# Side-chain replacements in a minibinder against glycine cleavage system H protein

The target was the glycine cleavage system H protein of *Synechocystis* sp.

Target sequence: MELEHPDDLYYLDSHEYVRFDGETATIGLSAFAVDELGDIVFVELPEEGDKVEFEQSMGAVESVKAASDLYSPVTGTVIEKNSALEDQPELLNQDPYGEEGWLIKVRLDDVEDAKEGLMAAGDYRATLETGD

Starting minibinder sequence: PPRRFDVELERFPLPDGIGVISRYHVYRPEFIERLLAILRRIFPDGLVFQEGNVIIAIVREEDLRR

Co-folded model of the target and the binder:
Amino acid sequence: MELEHPDDLYYLDSHEYVRFDGETATIGLSAFAVDELGDIVFVELPEEGDKVEFEQSMGAVESVKAASDLYSPVTGTVIEKNSALEDQPELLNQDPYGEEGWLIKVRLDDVEDAKEGLMAAGDYRATLETGD
Amino acid sequence: PPRRFDVELERFPLPDGIGVISRYHVYRPEFIERLLAILRRIFPDGLVFQEGNVIIAIVREEDLRR
């Protein structure tokens, strides 16, 4: 069974995704990353008001079988964090693309260049099939 | 620091499958009790115990995959 990777998202090679909406972006982890991690036990996120920078570490995700850094797919200011993940990190396993499993929302510094360096969904899916 | 622990897995053969020794090296000791409780809930049939700042879980491989 293949994992779903929505066509309207952009992806980093470390498996974070971006959903763009005008001057803001919603950041999460792809279903592939979540499946590889297994049961998620802790998530550490930047705080509202923090700056995040493209490809810089911004937090961590920790599971029963792995601990990984989270890297920002965009540059901007955090306007919202999903604080439900502090008490219910399993929401990330259950709903990575939905209203409960997102990580942060960001106001973009530069909307016109925000997609630079990201993979569109087709390119991202291709990397998963080759094991990249 | 963003991470609370790192985890190392070691697989070993069983007569009817594969066992896994998982070692959770906890960097922030205040999270040990919480992580121990979480791991015991996730692995109710596993052996889960603490050795200093390391939590050890001995489980079956299929239990890691869900």

All structures, and all gains, losses and neutral effects, were computed rather than measured.

## Strand 1, helix 1 and a nearby loop

The first variant, F5W, enlarged a strand 1 residue that lay against target V41, F42 and E62. The prediction was a large reduction in binding relative to the starting design, which remained the template, the best design so far. No reliable bound arrangement emerged, suggesting that the indole was too bulky for the space the phenyl ring had filled.

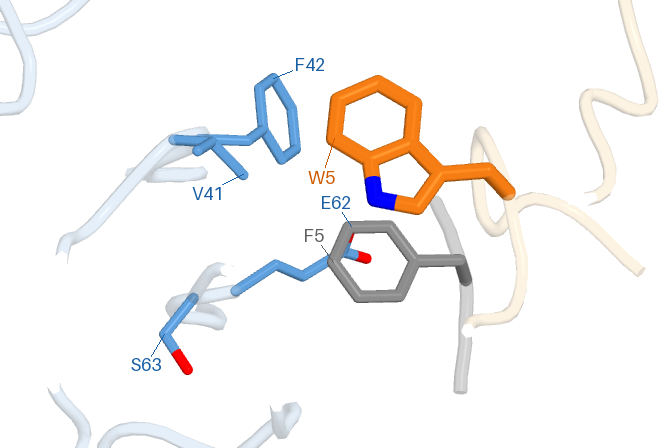
F5W beside target V41, F42, E62 and S63, with the old side chain in gray, the new one in orange and target residues in blue. Here and below, any dashes link polar atoms that lie close in one sampled model; some don't hold up in repeat predictions, and the text doesn't count them.

R28K altered a loop residue that only grazed target E44. This variant was expected to bind about as well as the template and was not retained. The lysine made no consistent contact, so the arginine had probably contributed little.

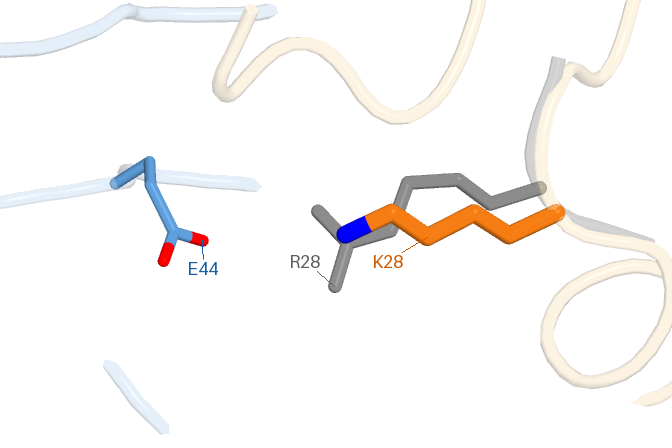
R28K near target E44.

In helix 1, I38R replaced a hydrophobic residue resting on target V41 and F42. The computed result pointed to a gain in affinity, and the variant became the template. The arginine hydrogen-bonded to the backbone of target V41 and E86 and lay against P89. Its long side chain presumably reached carbonyl groups to which isoleucine could offer no hydrogen bond.

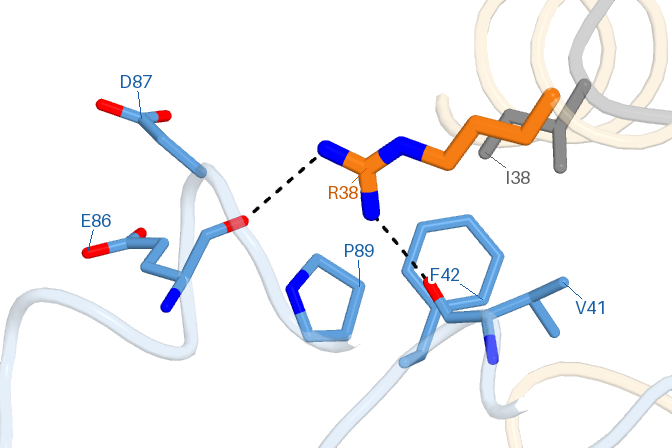
I38R among target V41, F42, E86, D87 and P89.

F31D+R34K changed two helix 1 residues that both contacted target F42. Predicted binding rose, and both replacements were carried forward. Binder D31 scarcely reached F42, whereas K34 kept that contact and formed a salt bridge with target E86. Binder R4 also paired with E86 and settled against target E44, while R38 gained a hydrogen bond to the backbone of target D87. Better engagement of this acidic patch may explain the gain, although neither replacement was tested alone.

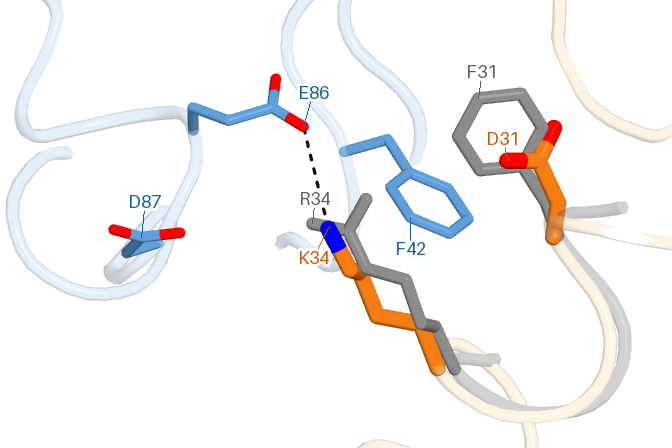
F31D+R34K with target F42, E86 and D87.

Further along helix 1, I42R placed a charge where isoleucine had met target D39 and V64. The predicted effect was a severe loss of binding, and the template was kept. The complex could not be modelled with confidence. Despite the nearby aspartate, the site probably needed a compact nonpolar side chain against the valine.

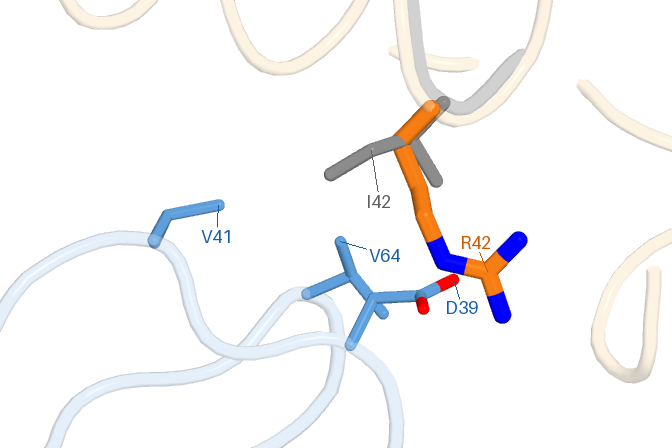
I42R laid onto the template's pose, with target D39, V41 and V64.

## Helix 2 and the chain termini

R66G removed the binder's last side chain, which had formed a salt bridge with target D39. The variant was expected to match the template and was not adopted. Glycine hardly contacted D39, and binder L64 lost its packing against target V64. A salt bridge at a flexible chain end may have been worth little.

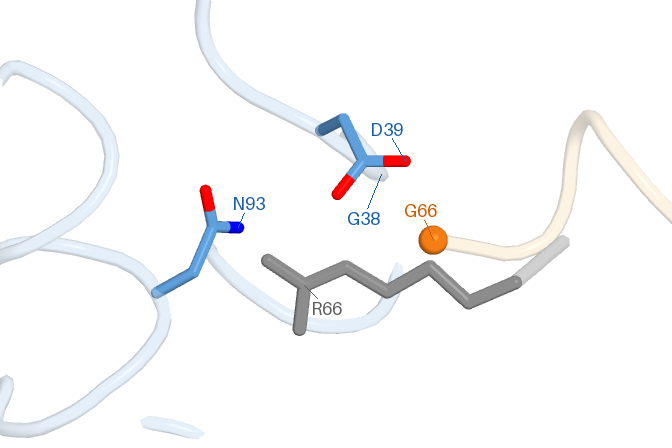
R66G near target G38, D39 and N93.

L64A shortened the helix 2 leucine that rested on target V64. The estimate indicated a loss of affinity, so leucine stayed. Alanine made no lasting contact, consistent with a need for hydrophobic bulk here. Because the same contact had disappeared without cost in R66G, the leucine may also have supported the binder's own structure.

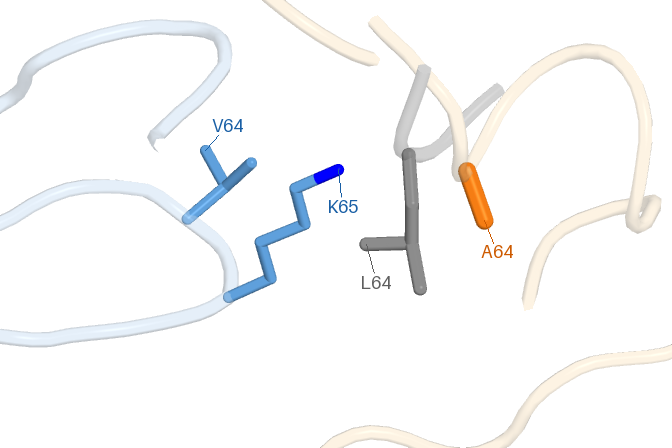
L64A beside target V64 and K65.

P2R+R38Y changed an N-terminal proline that skimmed target E44, together with the helix 1 arginine that touched target P89 and bonded to the backbone of V41, E86 and D87. Modelled binding dropped sharply, and the pair was discarded. Binder R2 only brushed target E44 and E62, while Y38 lay on V41 without the backbone hydrogen bonds. Binder R4 also lost its salt bridge to E86 and some packing. Loss of the polar network around binder position 38 was a plausible cause, although the replacements were not separated.

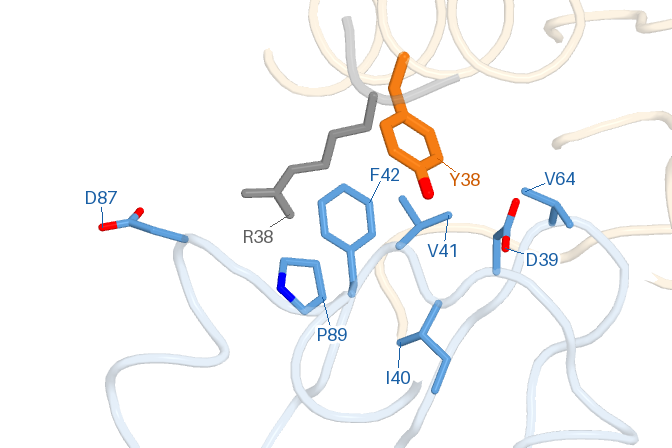
R38Y with nearby target residues, including V41, F42, D87 and P89.

R3W+L64W introduced tryptophan near both ends of the binder, where R3 had touched target A67 and paired with D69, and L64 had covered target V64. The prediction was much weaker binding, and neither replacement was kept. Binder W3 spread over target E62, A67, S68 and D69 without a salt bridge, and W64 lay against K65. On strand 1, binder V7 and L9 lost their contacts with target A66 and K65, respectively. Either the missing charge or displacement by the large rings could have been responsible.

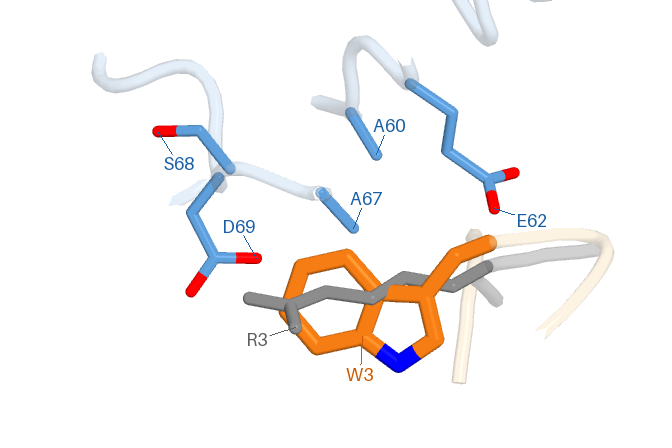
R3W with target A60, E62, A67, S68 and D69.

R3F+R4Y replaced adjacent loop arginines. Binder R3 had paired with target D69, while R4 had formed salt bridges with E44 and E86, contacted F42 and E62, and made a backbone hydrogen bond to E62. The variant was expected to bind far less tightly than the template and was set aside. It yielded no dependable pose, possibly because aromatic rings could not complement this acidic surface.

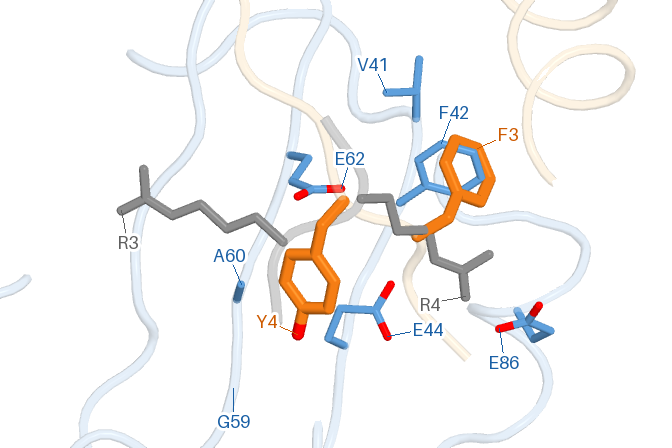
R3F+R4Y laid onto the template's pose, with target residues including F42, E44, E62 and E86.

R66H exchanged the C-terminal partner of target D39 for histidine. The calculation suggested no real difference in affinity, and the template stood. Histidine made only glancing contact with target G38, D39 and N93, again implying that the terminal salt bridge was dispensable.

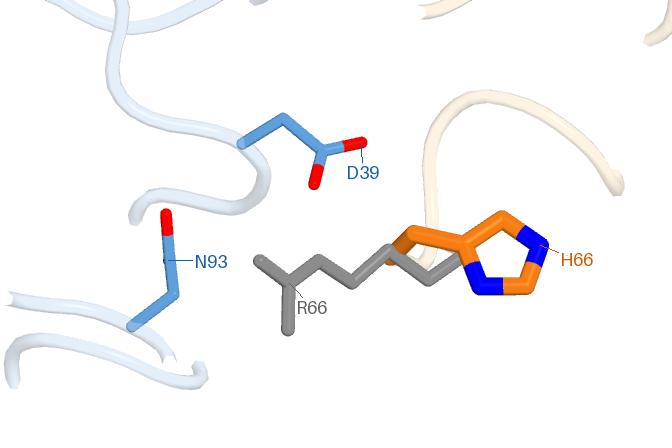
R66H near target D39 and N93.

P2Y+R66E altered the proline bordering target E44 and reversed the charge facing target D39. Predicted binding stayed level, and the pair was not carried forward. Binder Y2 lay across target E44 and S57 through A60, while E66 just reached D35 and K65. Binder P1 and R4 lost some packing, so the tyrosine may merely have traded old contacts for new ones.

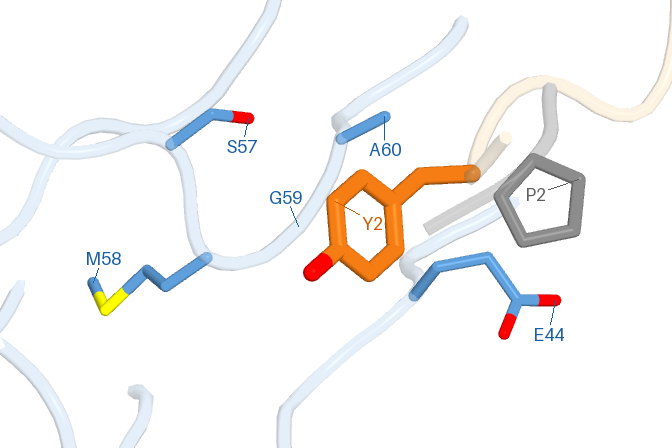
P2Y with target E44, S57, M58, G59 and A60.

## The target-facing sides of both helices

L35Y changed a helix 1 leucine seated on target V41 and F42. A large reduction in binding was predicted, and leucine was retained. Tyrosine touched the same residues, but binder F5 lost contact with F42, and R4 lost its packing on target E44 and its salt bridge to E86. The larger ring probably crowded its neighbours out of position.

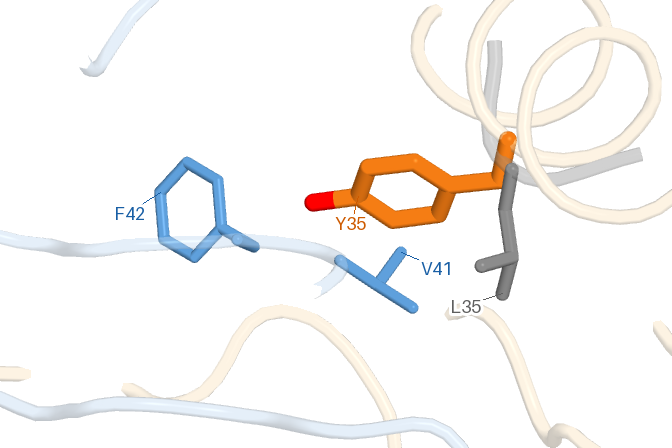
L35Y against target V41 and F42.

In helix 2, R65N replaced an arginine in marginal contact with target K65. This variant was expected to bind more tightly than the template and took its place. Asparagine hydrogen-bonded to K65, although binder R38 lost its bond to the backbone of target D87. The gain plausibly came from offering the lysine a neutral acceptor in place of another positive charge.

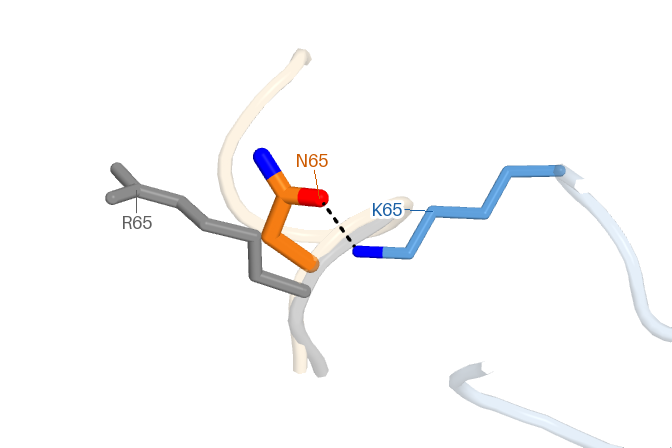
R65N beside target K65.

R41D reversed the charge of a helix 1 residue that scarcely reached target E90. The estimate pointed to essentially unchanged affinity, and the template was kept. Aspartate had no persistent contact, while binder P1 gained one with target L45. Binder position 41 was probably too peripheral for its charge to matter.

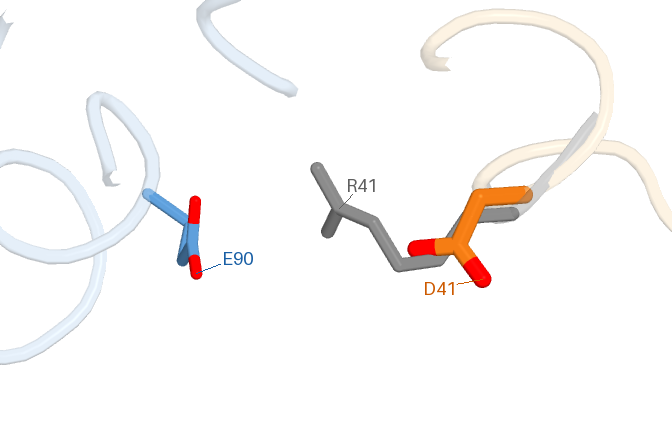
R41D near target E90.

R38L+D63Y replaced the arginine bonded to the backbone of target V41 and E86, along with a helix 2 aspartate that grazed target D39. Computed binding dropped, and both replacements were discarded. Binder L38 rested only on V41, and Y63 made no stable contact. Binder K34 gained a hydrogen bond to the backbone of E86 and a salt bridge with target D87, but R4 lost packing on E62. As with the tyrosine variant, the result suggested that hydrophobic contact could not substitute for the hydrogen bonds of R38, although D63Y may have contributed.

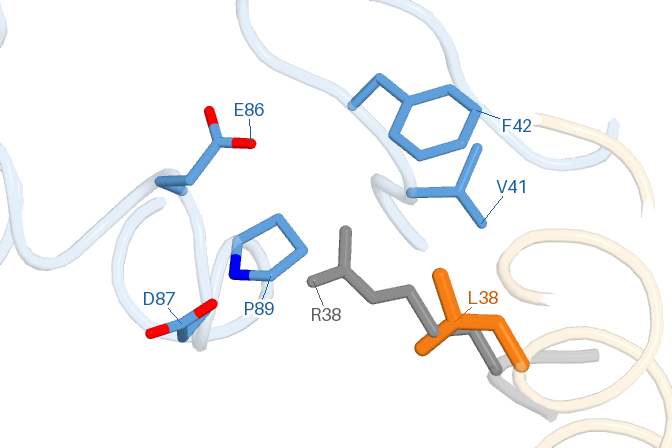
R38L among target V41, F42, E86, D87 and P89.

## Strand 2 and the N-terminal loop

Y24F removed the hydroxyl from a strand 2 tyrosine that lay against target V64 and hydrogen-bonded to its backbone. The prediction was no appreciable effect on binding, and tyrosine stayed. Phenylalanine preserved the packing without the hydrogen bond, suggesting that the ring alone was sufficient.

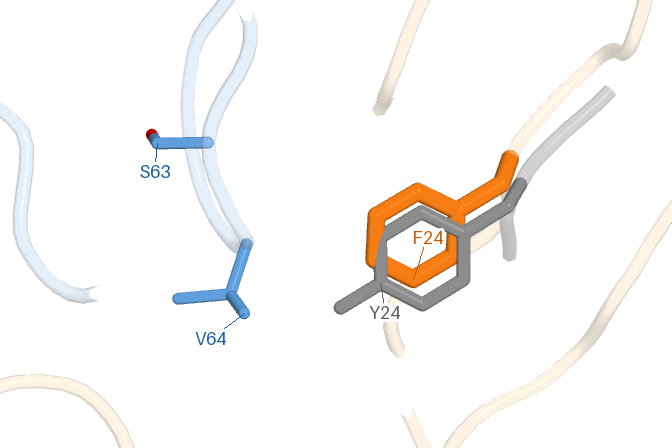
Y24F beside target S63 and V64.

R3I changed the loop arginine that touched target A67 and formed a salt bridge with D69. The variant was expected to bind much less tightly than the template and was not adopted. Isoleucine contacted target E62 and A67 but could not pair with D69. This single replacement isolated the importance of binder R3, and loss of its charge could also help explain the tryptophan and phenylalanine variants.

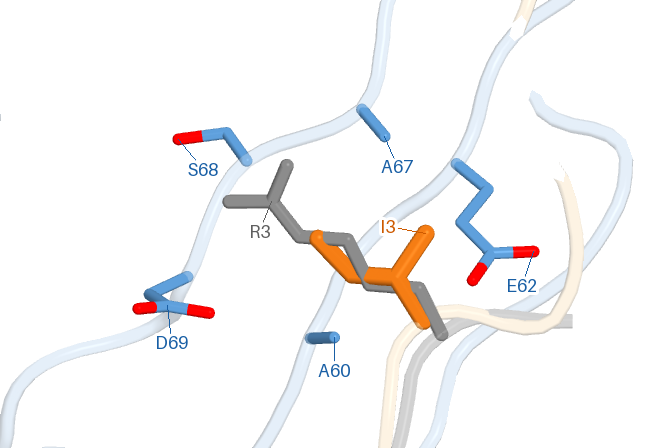
R3I with target A60, E62, A67, S68 and D69.

## The interface as a whole

The best design carried F31D+R34K+I38R+R65N. It was predicted to bind far better than the starting design, and its interface was modelled with confidence.

Final minibinder sequence: PPRRFDVELERFPLPDGIGVISRYHVYRPEDIEKLLARLRRIFPDGLVFQEGNVIIAIVREEDLNR

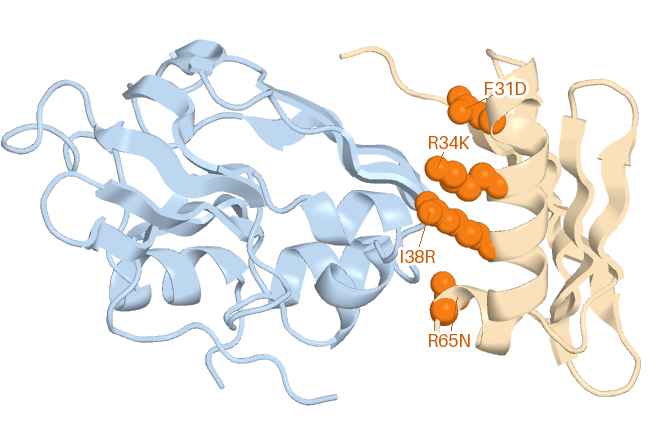
The final complex, with the target in pale blue, the binder in pale orange and side chains that differ from the start as orange spheres.

The predictions favored a closely fitted hydrophobic centre, with binder F5 and L35 on target V41 and F42, and binder I42, L64 and an aromatic ring at position 24 around target V64. Around it, they favored basic side chains facing acidic ones: binder R3 with target D69, R4 with E44 and E86, and K34 with E86, although the last two positions were never varied alone. They also favored arginine at binder position 38 to reach the target backbone, and asparagine at position 65 opposite target K65.

Binder positions 28, 41 and 66 tolerated the replacements tried but gained nothing from them. On this computed evidence, the changes to avoid were larger rings at positions 5 and 35, arginine at 42, truncation at 64, and hydrophobic or aromatic substitutes for the arginines at 3, 4 and 38.